# Tuning a minibinder against a Pontibacillus DUF4937 protein

The target, a DUF4937 domain-containing protein from Pontibacillus: MYIKKIVCTVQEEKREAFDQAQRQWAPLSQVSGFLGQVGGWNGDDAVIIAFWESKEAYKSFMEDVHDQIFNHNRQKNTYNSISVTLCKTNKIYTQLREALLETNTISMNKTDQRLFTMIASDEHSEEVIYLAFHPNEKGDIRLYHPWTVLPNE

The starting binder, 93 residues long: MSERLSREELRRRVLEAYERAVAELRAKGIDVDESPDQVFRALERRFKRARTLEEYVRYVRLALEIGDYEGFFMGDAALGRRFLELFLRVLEQ

In silico complex, binder last:
Amino acid sequence: MYIKKIVCTVQEEKREAFDQAQRQWAPLSQVSGFLGQVGGWNGDDAVIIAFWESKEAYKSFMEDVHDQIFNHNRQKNTYNSISVTLCKTNKIYTQLREALLETNTISMNKTDQRLFTMIASDEHSEEVIYLAFHPNEKGDIRLYHPWTVLPNE
Amino acid sequence: MSERLSREELRRRVLEAYERAVAELRAKGIDVDESPDQVFRALERRFKRARTLEEYVRYVRLALEIGDYEGFFMGDAALGRRFLELFLRVLEQ
């Protein structure tokens, strides 16, 4: 499985524009190999986390589909900076859809591994990355459900 | 022996390759709005573990292999991909 983390810095005057643009990713539901996307706020940072079956599915999306949606949404000018991290895991997470629907916050702190947790590695640095999914307010990233996109059944 | 670049010389060569790649984009009529400093900082932050020119080439090839296109031109993936392709060619010269 392939995991994409996007961190955008969004100054207050841009927050509404970012929200409106980020709500318009429903076309992802039809993309081959897409497994889900969630997002929310960590202070002034908008954090988006997306899940893909494989590197090949993700790469095809980035080459053939991404910019059509991104440009249609007029998203480029809705944030002050963007950072993208790509991670992989060999582990199968069959409960991902249910977890994304039930999650209120996400943390990347390894001490929270008592909840549903994904473990992955950064493709560039090979550093281990933890994604802990909380049904409560324990996590630093507060999910904003209008940004949730799930694959078509 | 030929790999005895100082950190400063390595940065200078990487910056030179970056500037040539951007100049080629502009010569083709592609509008590059991002400041050179923003994009160069993104390169340095992403590839800060590279200590040699060969390691930079390896990391740029990895970025192209995995579709890591968005972090260079404010999320514009097509521009990011095109830049990485040109940047790689210049680095390999």

The target's site combines a helical stretch from Lys55 to Asn71, strand residues including Tyr2, Lys4, Val84 and Leu86, and loops carrying Lys76, Tyr79, Glu123 and His124. The structures and binding effects here, however believable, are computed rather than measured.

Each step makes swaps in the working design, the best binder so far, and is compared with it.

## Step 1

Does Ile66→Asp + Ala78→Glu improve predicted binding? No, it falls sharply. The binder's Ile66, in helix 3, rests against the target's Lys55, Leu86 and Glu123. Aspartate forms a salt bridge with Lys55 but gives up Leu86 and brings negative charge near Glu123, probably a poor trade. The binder's Glu78 keeps alanine's backbone hydrogen bond to the target's Asp67.

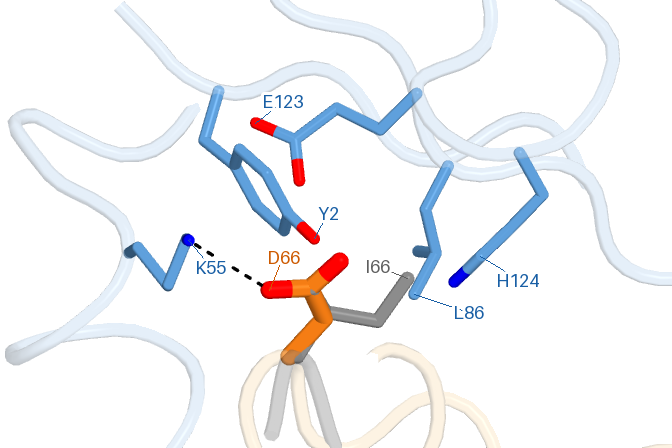
Ile66→Asp, old side chain gray and new orange, with target residues including Lys55, Leu86 and Glu123 in blue. Here and below, any dashes link polar atoms that lie close in one sampled model; the description keeps to bonds found in a majority of the models.

## Step 2

Is Glu65→Arg + Glu70→Leu + Asp76→Tyr a predicted gain, loss or wash? A large loss, with no reliable pose to inspect. Beforehand, the binder's Glu65 and Glu70 pair with the target's Lys55 and Lys4, respectively. Neither arginine nor leucine can replace those salt bridges, which may explain the result.

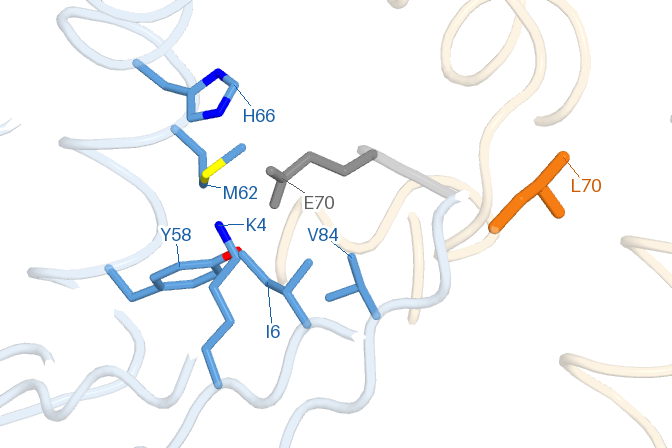
Glu70→Leu, overlaid on the earlier pose, near target Lys4, Tyr58 and His66.

## Step 3

Is predicted binding enhanced by Tyr59→Lys + Arg81→Val? No, it is essentially unaltered. Binder position 59 only grazes the target's His124 either way. In helix 4, valine gives up arginine's salt bridge and packing with the target's Glu63, so that pairing appears dispensable.

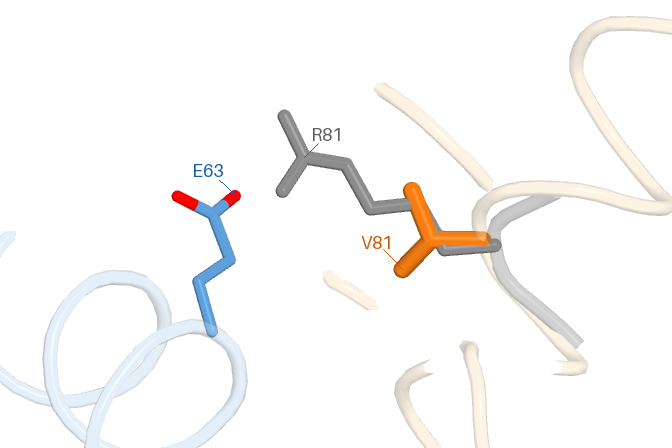
Arg81→Val beside target Glu63.

## Step 4

Does Ile66→Gln + Asp68→Thr + Tyr69→Lys make the modelled binder hold on better? No, much worse, and its placement becomes uncertain. The original residues cover the target's Leu86 and Met62 and hydrogen-bond to its His124 and Glu63. Losing both isoleucine and an aromatic ring plausibly removes too much nonpolar surface.

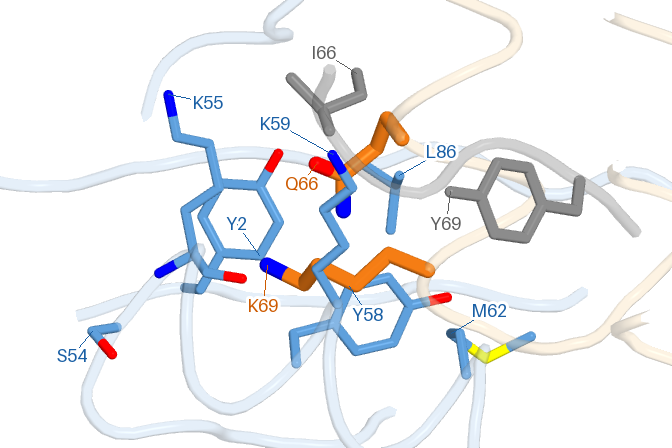
Ile66→Gln + Tyr69→Lys, overlaid on the earlier pose, near target Lys55, Met62 and Leu86.

## Step 5

Gain, loss or wash for Arg46→Glu + Ile66→Thr + Glu70→Ser? A heavy predicted loss. Serine seems too short to replace the binder's Glu70, a loop residue that bonds to the target's Lys4, Tyr58 and His66 while lying against Met62 and Val84. Threonine packs only against the target's Lys55, and the binder's Glu46 loses arginine's hydrogen bond to target His124.

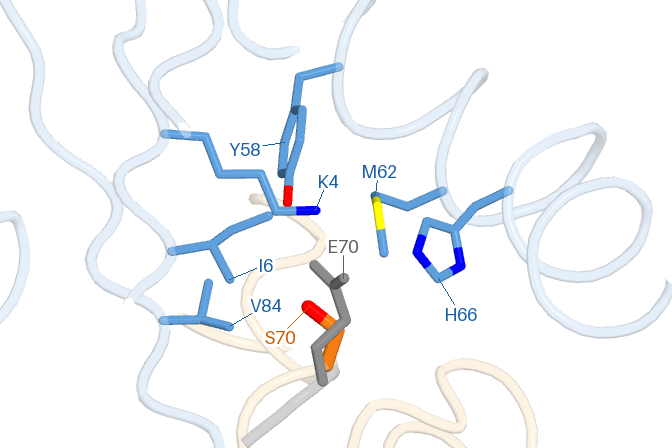
Glu70→Ser among target Lys4, Tyr58, Met62, His66 and Val84.

## Step 6

Is binding enhanced in the model by Glu34→Phe + Glu70→Leu? No, it is greatly diminished, and the binder shifts. Both glutamates had salt bridges, to the target's Lys76 and Lys4, and neither replacement finds a lasting contact. Hydrophobic bulk looks like a poor substitute for charge here.

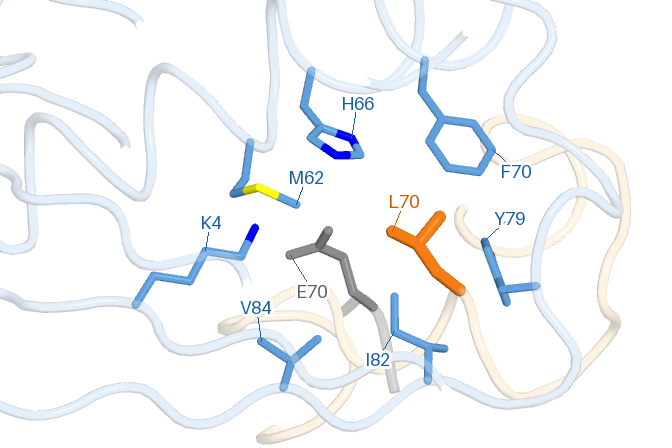
Glu70→Leu with target Lys4, Met62, His66 and Val84.

## Step 7

Does Arg51→Lys + Met74→Gly raise predicted binding? No, it drops steeply. Binder position 51 has no stable contact either way. The binder's Met74 lies along the target's Lys76, Tyr79, Asn80 and Ser81, whereas glycine keeps only the backbone hydrogen bond to Tyr79. Lost packing and a floppier loop are likely causes.

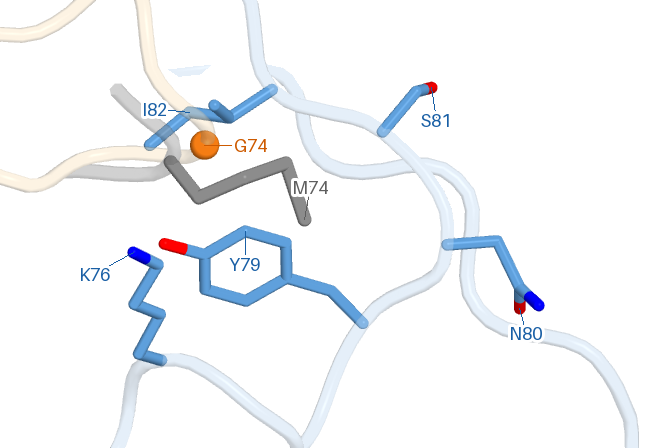
Met74→Gly beside target Lys76, Tyr79, Asn80 and Ser81.

## Step 8

Do Ile66→His + Tyr69→Lys bring a predicted gain, loss or wash? A large loss, without a trustworthy pose. As in step 4, more polar side chains replace those covering the target's Leu86 and Met62. Lysine could in principle pair with the target's Glu63, but nothing suggests that this compensates.

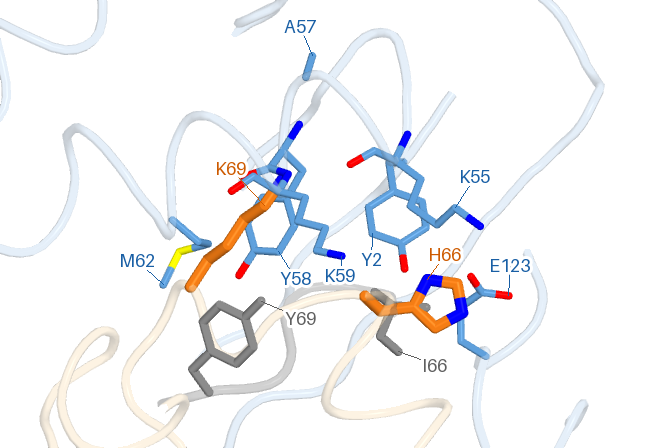
Ile66→His + Tyr69→Lys, overlaid on the earlier pose, near target Lys55, Met62 and Glu123.

## Step 9

Is computed binding enhanced by Arg49→Lys + Asp68→Val + Ala78→Ser? No, it is much diminished. Valine, in the loop after helix 3, packs against the target's Val84 and Leu86 but cannot make aspartate's hydrogen bond to His124. Lysine loses arginine's hold on the target's Ser125, while serine keeps the backbone bond to Asp67. The added packing apparently cannot offset the polar losses.

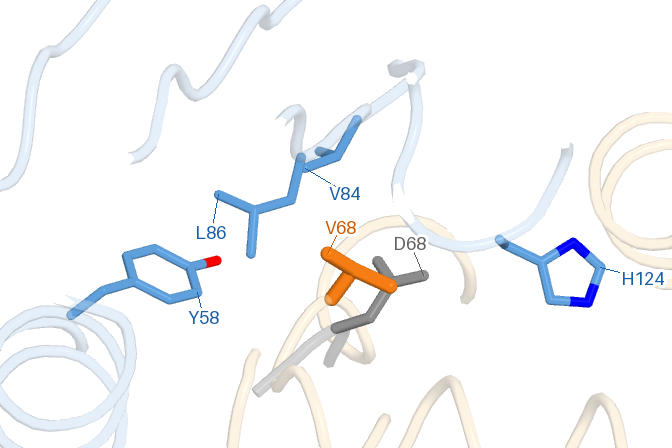
Asp68→Val near target Val84, Leu86 and His124.

## Step 10

Does Met74→Gln + Asp76→His improve predicted binding? Yes, it goes up. The binder's Asp76 sits close to the target's Asp67, like charge against like; histidine instead hydrogen-bonds to that residue and packs against it. Glutamine, unlike glycine, still reaches the target's Lys76 and Tyr79 with its side chain. Relieved repulsion is a reasonable explanation, though neither swap is tried alone. Both enter the working design.

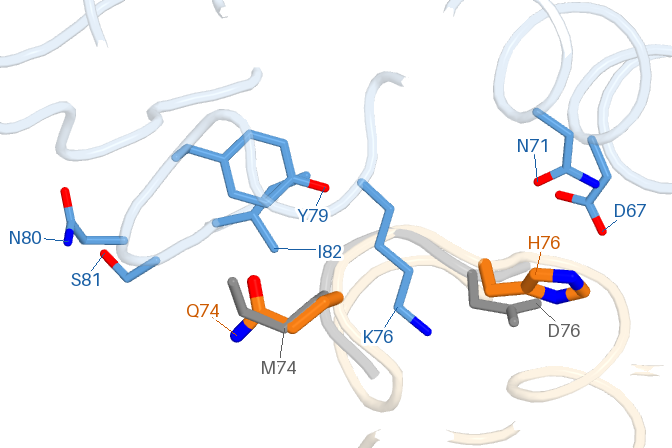
Met74→Gln + Asp76→His with target Asp67, Lys76 and Tyr79.

## Step 11

Gain, loss or wash for Glu34→Asp + Ile66→Asp? A large predicted loss. The binder's Asp34 keeps its charge but, perhaps because it is shorter, loses the target's Lys76. Its Asp66 again leaves the target's Leu86 and sits near Glu123. It pairs with the target's Lys55, but the binder's Glu65 loses that same partner.

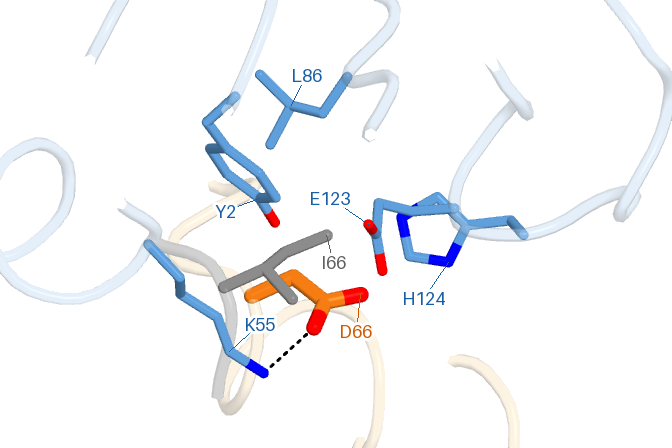
Ile66→Asp near target Lys55, Leu86, Glu123 and His124.

## Step 12

Is predicted binding enhanced by Ser35→Asn + Ile66→Asp? No, it is diminished, though less severely than in step 11. Binder position 35 makes no lasting contact in either form. Aspartate bonds to the target's Lys55 and, through the backbone, Tyr2, yet packing on Leu86 and Glu123 disappears. With so quiet a companion swap, suspicion falls on losing isoleucine.

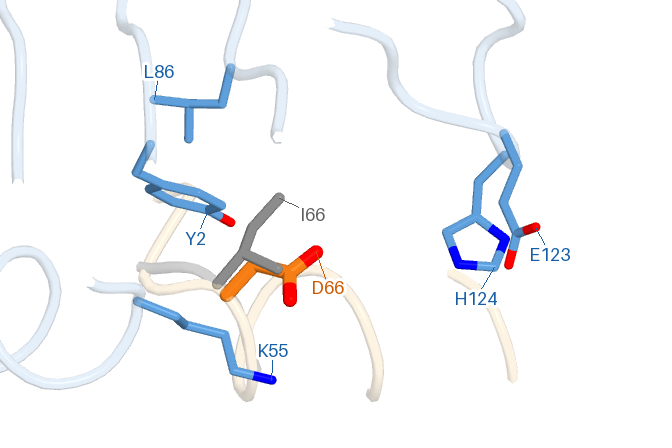
Ile66→Asp among target Tyr2, Lys55, Leu86 and Glu123.

## Step 13

Does Arg46→Tyr + Ile66→Asp + Ala77→Pro help the modelled binder? No, it binds far worse, with no dependable pose. The binder's Ala77, at the start of helix 4, makes a backbone hydrogen bond to the target's Asp67, and proline has no amide hydrogen to donate. The other swaps remove the arginine bonded to target His124 and the isoleucine covering Leu86, so any could contribute.

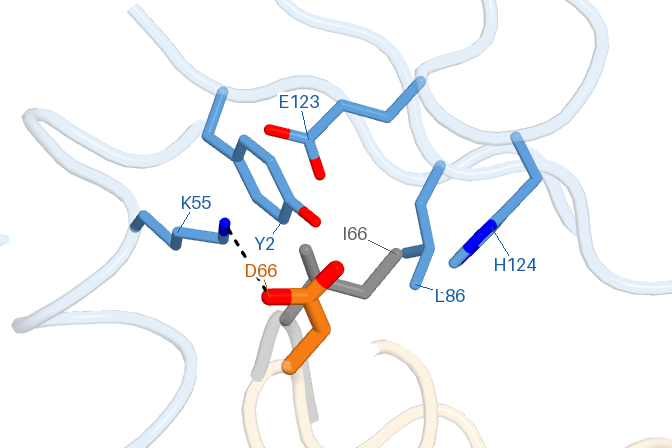
Ile66→Asp with target Tyr2, Lys55, Leu86 and Glu123.

## Step 14

Is Glu55→Gly + Leu62→Lys + Ala78→Glu a predicted gain, loss or wash? A gain. In helix 3, lysine preserves leucine's packing on the target's His124 and adds a hydrogen bond to the backbone of Glu123, a plausible benefit of a long chain with a polar tip. Binder position 55 has no steady contact. The binder's Glu78 keeps its backbone bond to the target's Asp67 but adds like charge nearby, so it may simply be tolerated. All three swaps join the working design.

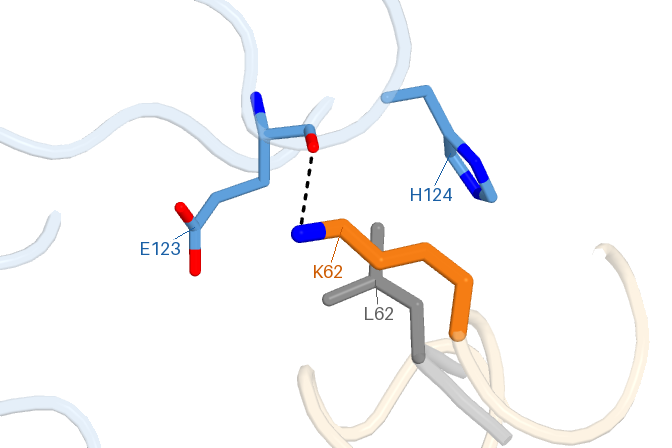
Leu62→Lys beside target Glu123 and His124.

## Step 15

Is computed binding enhanced by Glu34→Pro + Ile66→Asp? No, it is sharply diminished. Proline forfeits the salt bridge to the target's Lys76. The binder's Ile66 now nestles against the target's Leu86, Glu123 and His124; aspartate exchanges that packing for a salt bridge to Lys55 and an unfavorable approach to Asp122.

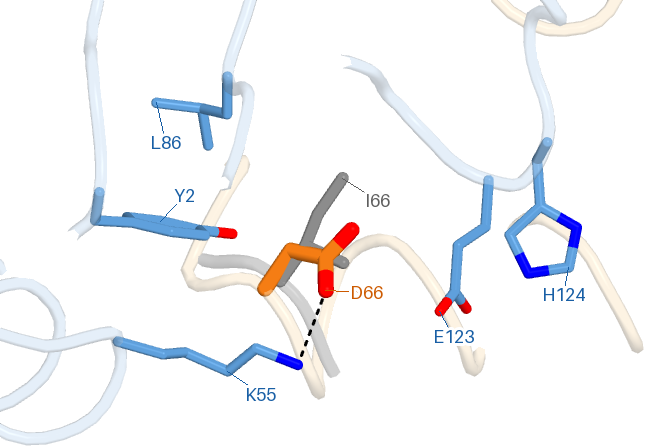
Ile66→Asp near target Lys55, Leu86, Glu123 and His124.

## Step 16

Does Ala21→Leu + Lys62→Leu + Ile66→Asp strengthen predicted binding? No, it weakens greatly. Binder position 21, in helix 1, stays out of contact. Restoring the binder's Leu62 keeps packing on the target's His124 but removes the bond to Glu123. Aspartate again sheds isoleucine's packing, so this step cannot isolate the lysine's worth.

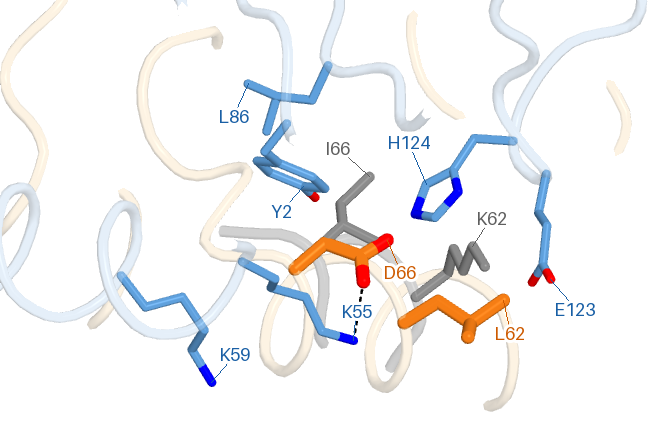
Ile66→Asp + Lys62→Leu with target Lys55, Leu86, Glu123 and His124.

## Step 17

Gain, loss or wash for Glu65→Tyr + Tyr69→Glu + Ala77→Asn? A large predicted loss, leaving the pose unresolved. Tyrosine cannot form the salt bridge to the target's Lys55, and glutamate would put negative charge beside its Glu63. Either may matter, while the effect of asparagine near the target's Asp67 is unclear.

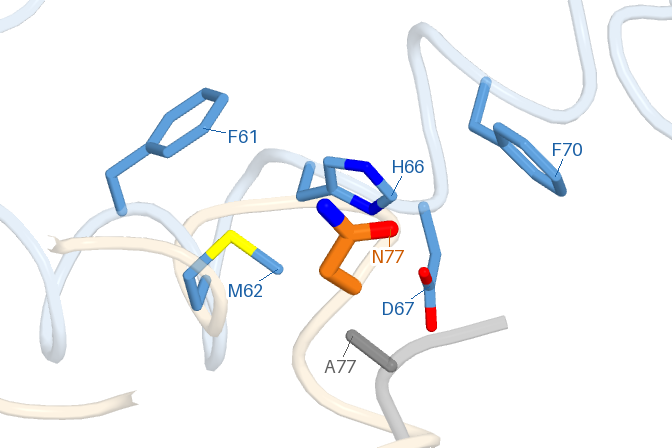
Ala77→Asn, overlaid on the earlier pose, near target His66, Asp67 and Phe70.

## What this target wants

The best design comes from step 14 and carries Glu55→Gly + Leu62→Lys + Met74→Gln + Asp76→His + Ala78→Glu. It is predicted to bind far better than the start, with a confidently modelled interface.

Its sequence: MSERLSREELRRRVLEAYERAVAELRAKGIDVDESPDQVFRALERRFKRARTLEGYVRYVRKALEIGDYEGFFQGHAELGRRFLELFLRVLEQ

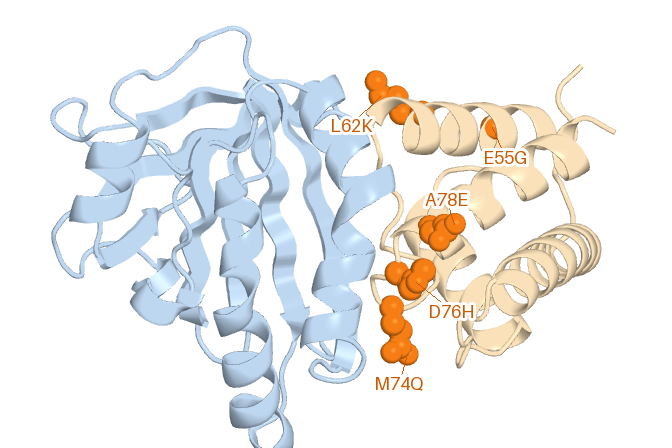
The final complex, target pale blue and binder pale orange, with side chains changed from the start as orange spheres.

Swaps always come in groups here, so individual preferences are inferences. The predictions favor a nonpolar center: binder Ile66 against target Leu86, Glu123 and His124, and binder Tyr69 across target Met62 and Glu63. Around it, they favor binder glutamates at 34, 65 and 70, reaching target Lys76, Lys55 and Lys4, respectively.

Near target Glu123 and His124, they favor the hydrogen bonds of binder Lys62 and Asp68. Binder position 74 suits a long side chain such as glutamine against target Lys76. Target Asp67 is well met by binder His76 and the backbone amides of 77 and 78, while the salt bridge from binder Arg81 seems optional.

The predictions disfavor polar or charged replacements for the binder's Ile66, even when they add a salt bridge. They also argue against losing its aromatic ring at 69, shortening or neutralizing those glutamates, and placing glycine at 74 or proline at 77.